# Substitutions in a nanobody against a translation elongation factor-like protein

The target is a translation elongation factor-like protein.

Target sequence: MEEKLIGKVTHYFTNIGVGVIEITEEILKVGDSIHVKGATTDFEQKIESMQIEHENVEEAKAGQTIGLKTEQSVRENDQVYKIVE

Starting nanobody, numbered sequentially rather than by an antibody scheme: EVQLVESGGGVVQPGRSLRLSCAASGFTLSKYWMSWVRQAPGKGLEWIGDIFPGGTINYNPSLKSLVTISRDDSTNTLYLQMNSLRAEDTAIYYCAKILVSGKSLSYLWGKGTLVTVSS

The two are predicted to dock like this:
Amino acid sequence: MEEKLIGKVTHYFTNIGVGVIEITEEILKVGDSIHVKGATTDFEQKIESMQIEHENVEEAKAGQTIGLKTEQSVRENDQVYKIVE
Amino acid sequence: EVQLVESGGGVVQPGRSLRLSCAASGFTLSKYWMSWVRQAPGKGLEWIGDIFPGGTINYNPSLKSLVTISRDDSTNTLYLQMNSLRAEDTAIYYCAKILVSGKSLSYLWGKGTLVTVSS
């Protein structure tokens, strides 16, 4: 299992469990798996849906910011890795 | 134009069950993050649960055993099943489309449907 850094968390909406992630490298697609790592954060999840600018999207590229339902709480500046095979 | 129209409310006796509907038009409901919320008389909004395009559903833990959210993609309709209704479940029930852009969170609300639980 290999991981590539693809972004960082910039905000978290605690009431709906949605993390905001700035994508800095690579392409992230619905169906990909990610690993979120930080001082208090260490978990993996599959991407089932994500939003950019109020719309559901199938992919996100470097320079874009996504909203994503996270399976655990995340904090600003947590690192996000794409899991590759 | 985008619309959300709730229906199925009315007066019901305590202990009964009720299913609410939310008909969506102008967008494909299954592609968006959707929510059920209620407002009891004189109180603030209470979150019931969310449903995501992949079918994941989050419930308010205090309501999880009493409600079930479901979605029918062929009719573009969201449902809220409520069981063992109590007087405190009296409220206006809304469905909403969840909208996120950066640090901005907003909702597109339906018109609401009133549920009154009364003897």
């Amino acid at each position: 299992m290999e991981e590539k850094l693809i972004g960082k968390v910039t905000h978290y909406f605690t009431n709906i469990g949605v993390g905001v992630i700035e994508i800095t490298e690579e392409i992230l697609k619905v169906g990909d798996s990610i690993h979120v790592k930080g001082a208090t954060t260490d978990f993996e999840q599959k991407i089932e849906s994500m939003q950019i600018e109020h719309e559901n999207v199938e992919e996100a590229k470097a320079g874009q910011t996504i909203g994503l339902k996270t399976e655990q709480s995340v904090r600003e500046n947590d690192q996000v890795y794409k899991i590759v095979e | 134009e985008v619309q959300l129209v709730e229906s199925g409310g009315g007066v019901v006796q305590p202990g009964r069950s009720l299913r609410l509907s939310c008909a969506a038009s102008g967008f494909t409901l299954s592609k968006y993050w959707m929510s059920w919320v209620r407002q009891a008389p004189g109180k603030g909004l209470e979150w019931i649960g969310d449903i995501f395009p992949g079918g994941t559903i989050n419930y308010n833990p205090s309501l999880k055993s009493l409600v079930t959210i479901s979605r029918d993609d062929s009719t573009n309709t969201l449902y809220l099943q409520m069981n063992s209704l109590r007087a405190e479940d009296t409220a206006i029930y809304y469905c909403a489309k969840i909208l996120v852009s950066g640090k901005s969170l907003s909702y597109l609300w339906g018109k609401g449907t009133l549920v009154t639980v009364s003897s």

All structures and binding outcomes here are computed predictions, and none has been checked by experiment.

## Trial 1: V100I

Following V100I in CDR3, the binder is predicted to bind about as tightly as the starting design, which remains the reference (the best design so far). Binder V100 hydrogen-bonds through its backbone to target Q51 and H54. Isoleucine keeps both bonds and adds packing against target F13 and V18, apparently to little effect.

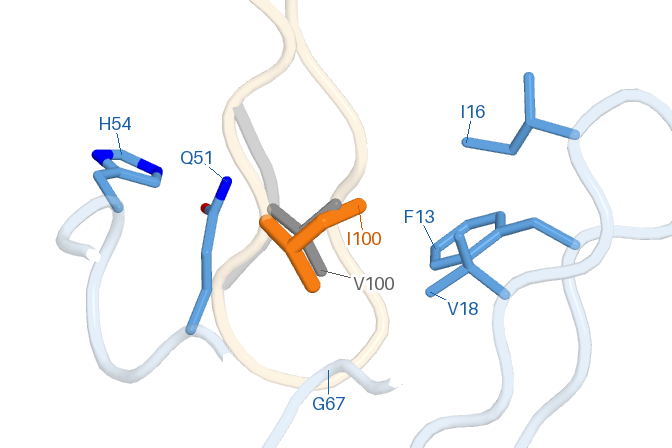
V100I is shown near target F13, V18, Q51 and H54, with the old side chain in gray, the new one in orange and target residues in blue. Dashes in these pictures mark polar contacts in a single prediction; only those that persist from model to model count as bonds in the text.

## Trial 2: Y107L

The Y107L variant is predicted to keep its affinity, and the reference stays. The CDR3 tyrosine only grazes target I16. Leucine makes no lasting contact, while binder I98 now packs against I16, so there seems to be little to lose at position 107.

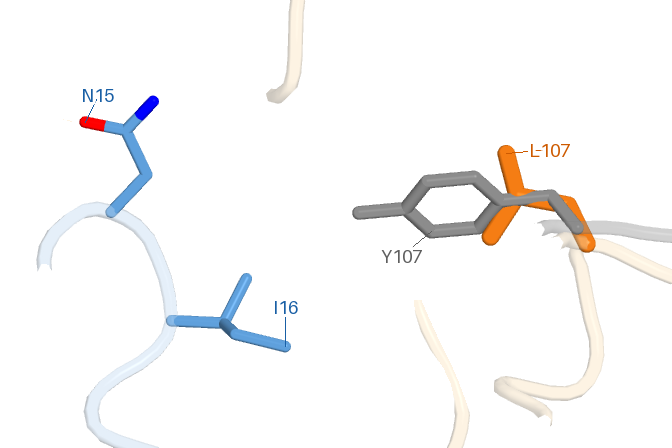
Y107L is shown with target N15 and I16.

## Trial 3: S101F

There is reason to expect that S101F weakens binding, so it is dropped. This CDR3 serine rests against E53 and H54 in a target loop. The phenylalanine variant cannot be placed with confidence, leaving no new contacts to interpret. The ring may be too large for the site, but that is conjecture.

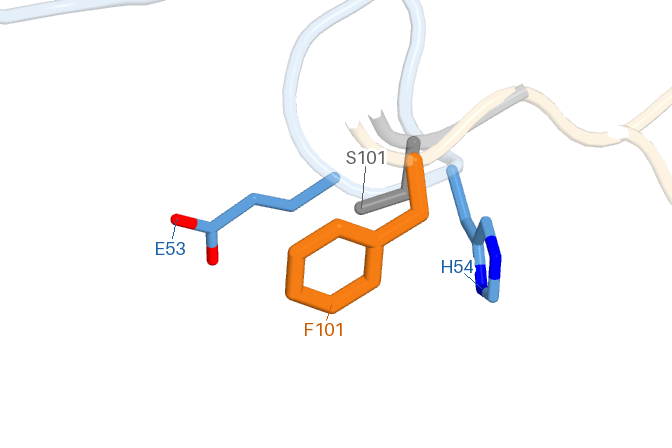
S101F is shown with target E53 and H54.

## Trial 4: S104N/S106I

Following S104N/S106I in CDR3, predicted binding is about as tight as before, and neither substitution is kept. The serines at 104 and 106 brush target F13 and H54, respectively. In the variant, N104 hydrogen-bonds to target H54 and I106 packs against it. Added contacts need not improve an interface, perhaps because they cost side chains some freedom and some hydration.

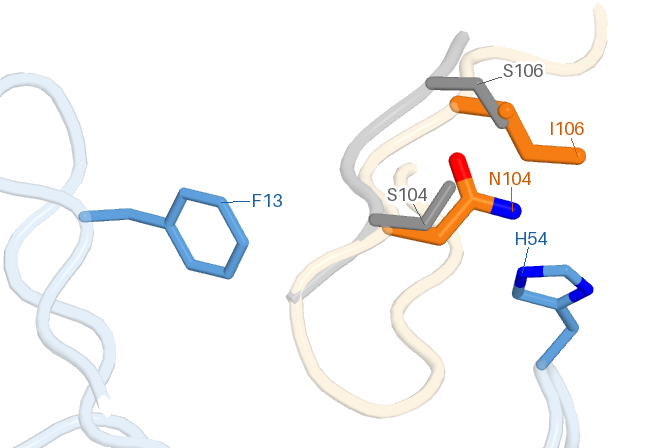
S104N/S106I is shown with target F13 and H54.

## Trial 5: L99T

The L99T variant gains predicted affinity and becomes the reference. Leucine at this CDR3 position packs against target H54, and threonine keeps that packing while adding a hydrogen bond. Next door, binder V100 gains packing against target F13, Q51 and G67, although binder W33 loses its contact with target M50.

Threonine carries both a methyl and a hydroxyl, a good match for a histidine ring with its flat face and polar nitrogens. The gain may come from that pairing, from the closer seating of V100, or from both.

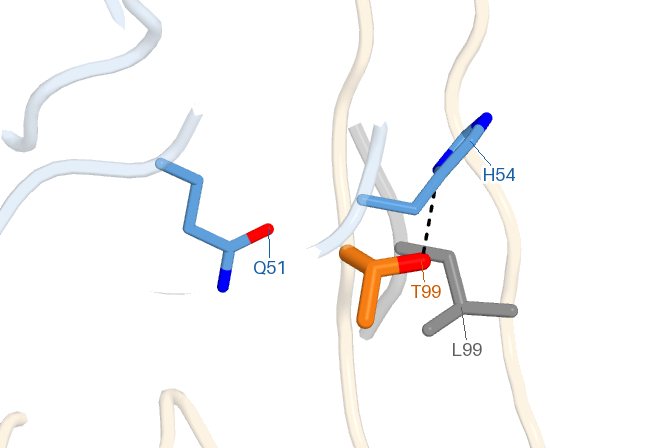
L99T is shown with target Q51 and H54.

## Trial 6: S104M/L105I

S104M/L105I in CDR3 is expected to make binding weaker, and the pair is discarded. Methionine, like the serine before it, only skims target F13 and H54. Isoleucine packs against target F13 and I16, just as leucine does. These contacts do not explain the loss, and neither substitution can be blamed alone.

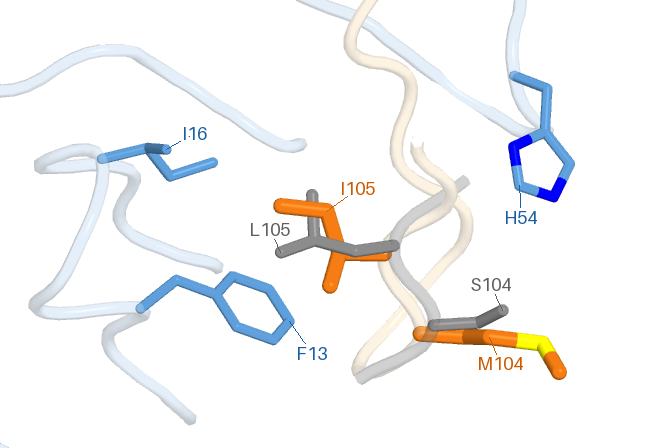
S104M/L105I is shown with target F13, I16 and H54.

## Trial 7: T56S

Following T56S in CDR2, the binder is predicted to bind about as tightly as the reference, so threonine stays. Binder T56 has no stable contact in the current reference, whereas serine hydrogen-bonds to target E48. Threonine also bonds to E48 in the starting design, which suggests that either hydroxyl can serve.

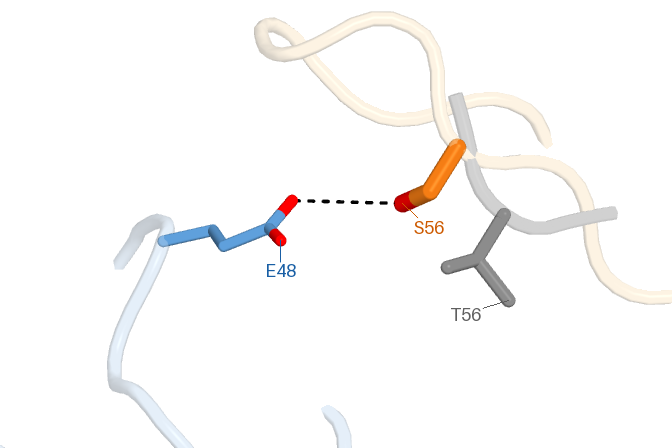
T56S is shown with target E48.

## Trial 8: D50L

The D50L variant gains affinity in the prediction, and the reference now carries D50L/L99T. The CDR2 aspartate hardly reaches target I16, while leucine packs against it. Binder F52 also gains packing against target V18, and binder N58 hydrogen-bonds to the backbone of target I16, although binder V100 loses contact with target G67.

Burying a carboxylate beside a hydrocarbon side chain strips away its water without supplying a partner. Leucine probably avoids that cost and offers I16 a matching nonpolar surface.

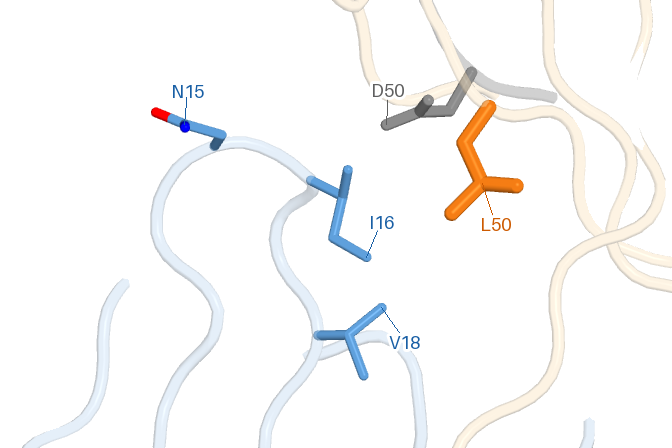
D50L is shown with target N15, I16 and V18.

## Trial 9: Y32E/T56S

There is reason to expect that Y32E/T56S makes binding much stronger, and both substitutions join the reference. In CDR1, a glancing contact between Y32 and target N56 gives way to a hydrogen bond from E32, and binder W33 gains a bond to N56 as well. In CDR2, T56 hydrogen-bonds to target E48 in this background. Serine keeps that bond, adds one through its backbone and packs against target K69.

Glutamate is a good acceptor for an asparagine amide, and T56S alone makes little difference in trial 7, so it is tempting to credit Y32E. However, that trial lacks D50L, and Y32E is not tested alone. The gain belongs to the pair.

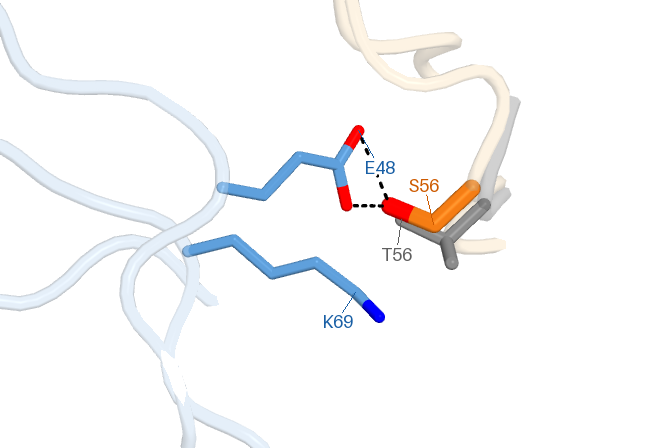
T56S is shown with target E48 and K69.

## Trial 10: K103R

Following K103R in CDR3, modelled binding is about as tight as in the reference, which keeps its lysine. Both residues pack against target H11. Arginine adds hydrogen bonds to H11 and the backbone of target T10, plus a salt bridge with target E76. Competition from water may explain why these polar contacts bring no clear benefit.

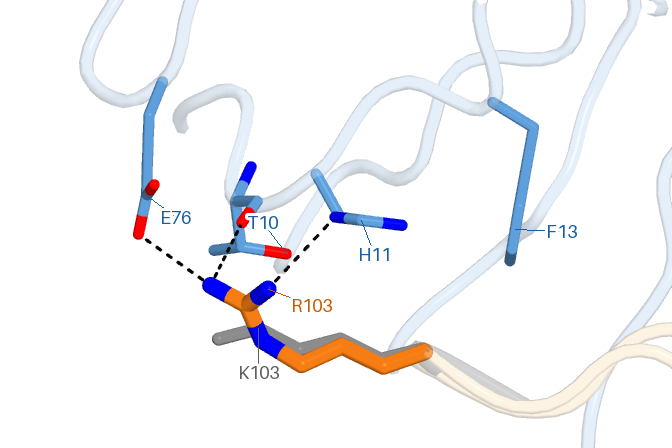
K103R is shown with target T10, H11, F13 and E76.

## Trial 11: L105Y

The L105Y variant loses predicted affinity and is set aside. Tyrosine retains the CDR3 leucine's packing against target F13 and I16 and adds a hydrogen bond to target N15, so the contacts alone do not account for the result. This nonpolar patch may prefer the shape of leucine, which would also be consistent with trial 6.

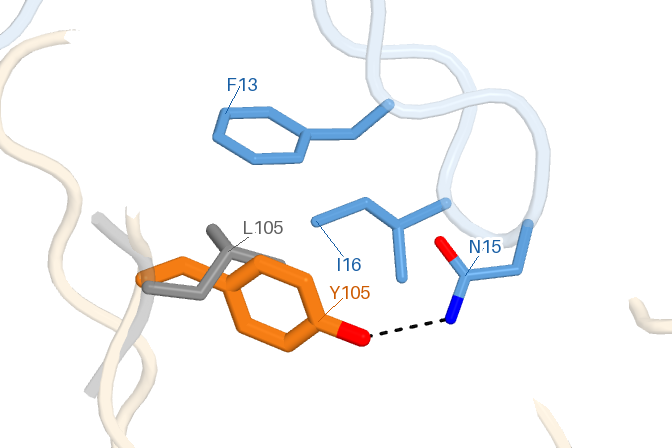
L105Y is shown with target F13, N15 and I16.

## Trial 12: S104I

S104I is expected to make binding neither stronger nor weaker, and it is not carried forward. Serine and isoleucine both make only marginal contact with target F13 and H54. This CDR3 position evidently tolerates a larger nonpolar residue, which hints that L105I causes the loss in trial 6, though methionine could behave differently from isoleucine.

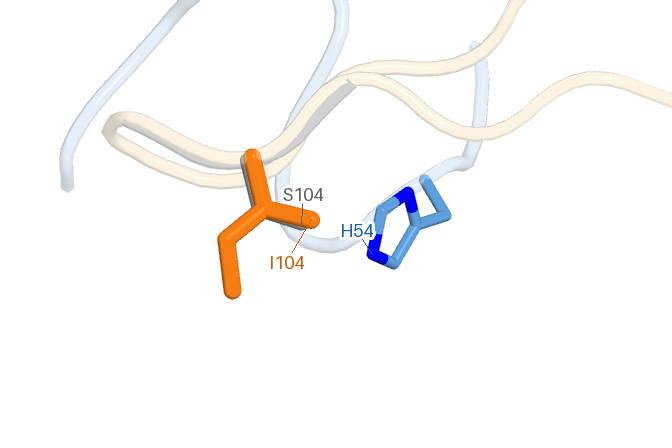
S104I is shown with target H54.

## Trial 13: F52E

Following F52E in CDR2, the binder is predicted to bind less tightly, so phenylalanine stays. Its ring packs against target V18 and K69. Glutamate forms a salt bridge with K69 and a hydrogen bond to target S49, but it gives up V18 and lies against the negatively charged target E48.

Elsewhere, binder N58 gains a bond to target K69, while binder W33 loses its bond to target N56, and binder L50 and S56 lose their packing against target I16 and K69, respectively. Charge repulsion and lost packing plausibly outweigh the salt bridge.

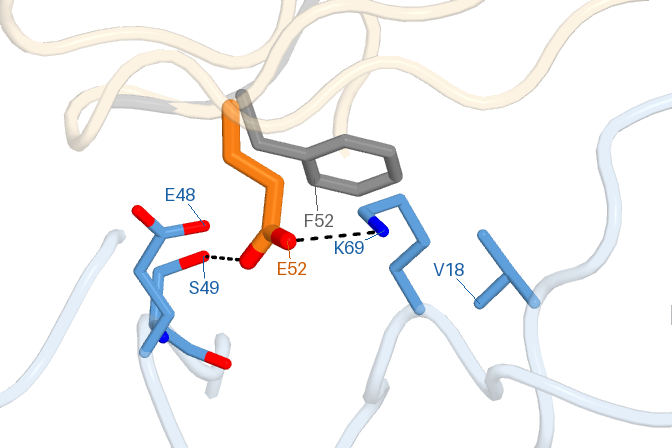
F52E is shown with target V18, E48, S49 and K69.

## Trial 14: W33I

The W33I variant suffers a large loss of predicted affinity and is rejected. The CDR1 tryptophan lies across target V18, M50, Q51, G67 and L68 and hydrogen-bonds to target S49 and N56. Isoleucine keeps only a faint contact with Q51, having neither the broad indole ring nor its hydrogen-bond donor.

The effects spread: binder framework residue W47 loses its packing against target I16, and binder G54 and G55 lose their backbone bonds to target E48. This suggests that W33 anchors the surrounding interface.

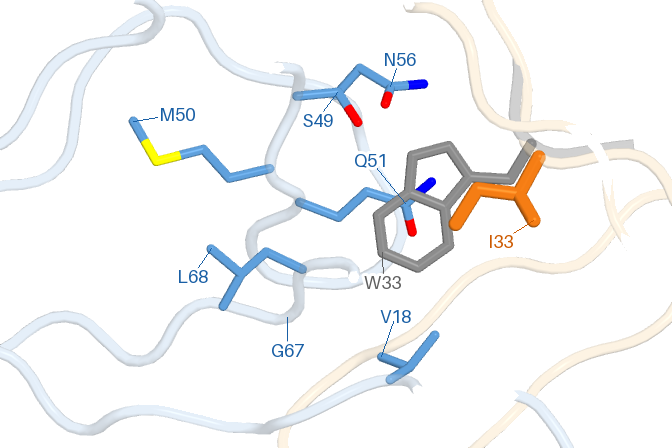
W33I is shown with target V18, S49, M50, Q51, N56, G67 and L68.

## Trial 15: L50Q

There is reason to expect that L50Q makes binding weaker, and the reference is unchanged. Glutamine packs against target I16 as the CDR2 leucine does, but binder V100 loses its packing against target Q51. A polar amide is probably a poorer partner for I16, even without a charge.

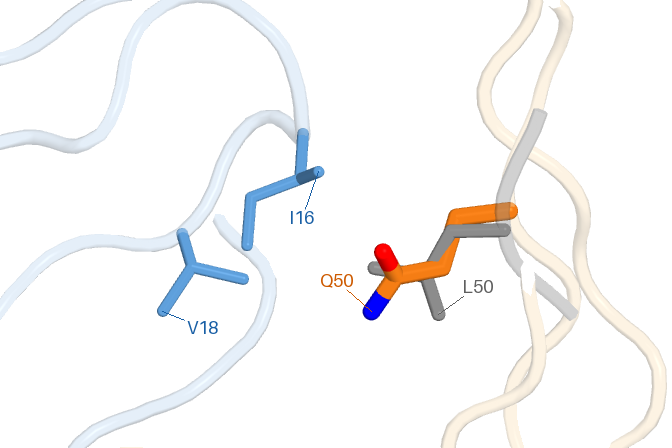
L50Q is shown with target I16 and V18.

## Trial 16: L50D

Following L50D, which restores the starting residue, the binder is predicted to bind far less tightly, so leucine is retained. Aspartate still packs against target I16, and binder I98 gains contact there too. However, binder W33 loses its bond to target N56, and binder G54 and G55 lose their backbone bonds to target E48.

Together with trials 8 and 15, this suggests that position 50 favors nonpolar over polar, and polar over negatively charged. All three residues can touch I16, so their chemistry seems to matter more than the contact itself.

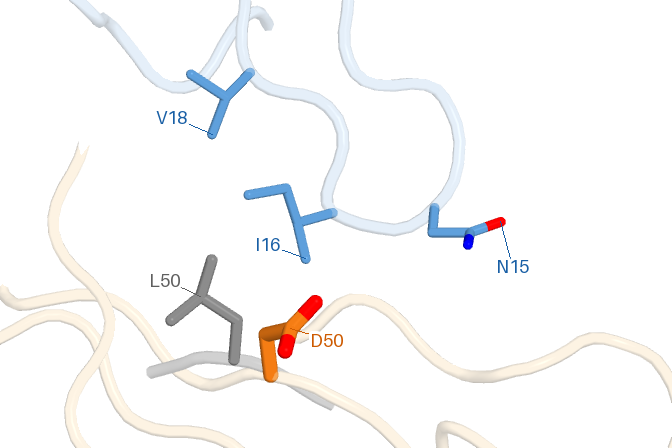
L50D is shown with target N15, I16 and V18.

## Trial 17: V100I

The V100I variant of the current reference keeps its predicted affinity, and valine stays. Both residues pack against target F13 and Q51 and make backbone bonds to target Q51 and H54, with isoleucine also reaching target G67. As in trial 1, the backbone bonds survive and the extra carbon seems to add little.

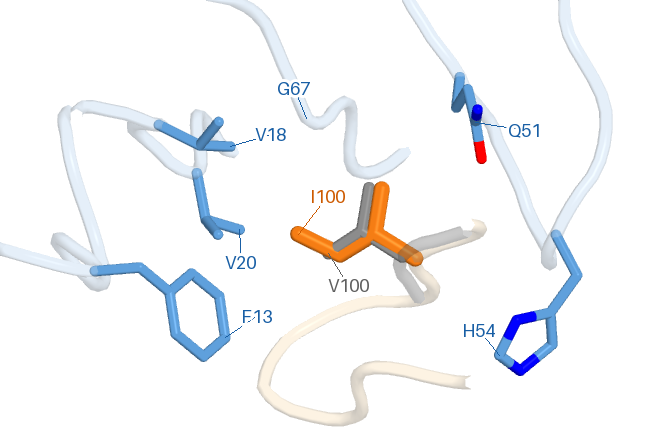
V100I is shown with target F13, Q51, H54 and G67.

## The best design and what the target wants

The best design carries Y32E/D50L/T56S/L99T. It is predicted to bind far better than the starting nanobody, and its interface is modelled with confidence.

Final sequence: EVQLVESGGGVVQPGRSLRLSCAASGFTLSKEWMSWVRQAPGKGLEWIGLIFPGGSINYNPSLKSLVTISRDDSTNTLYLQMNSLRAEDTAIYYCAKITVSGKSLSYLWGKGTLVTVSS

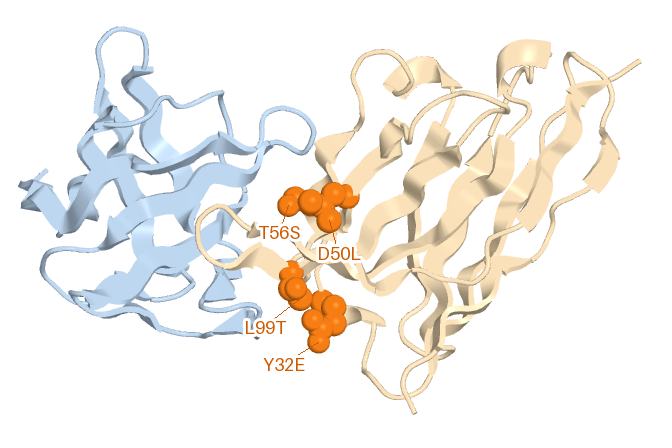
The final complex is shown with the target in pale blue, the binder in pale orange and the side chains changed by Y32E/D50L/T56S/L99T as orange spheres.

The predictions favor an aromatic and nonpolar core. Tryptophan at binder position 33 spans the target's strands, phenylalanine at 52 covers target V18 and K69, and leucines at 50 and 105 meet target I16, with L105 also against target F13.

Around that core, they favor well-placed hydrogen bonds. Threonine at binder position 99 pairs with target H54. Glutamate at 32 and serine at 56, supported as a pair, engage target N56 and E48. Valine or isoleucine at 100 preserves the backbone bonds to target Q51 and H54.

The predictions argue against shrinking binder W33, putting a polar or acidic residue at 50, placing a negative charge at 52 beside target E48, or introducing an aromatic ring at 105 or, with less structural evidence, at 101. Binder positions 103, 104, 106 and 107 tolerate some change, but the extra contacts made in that stretch bring no predicted gain.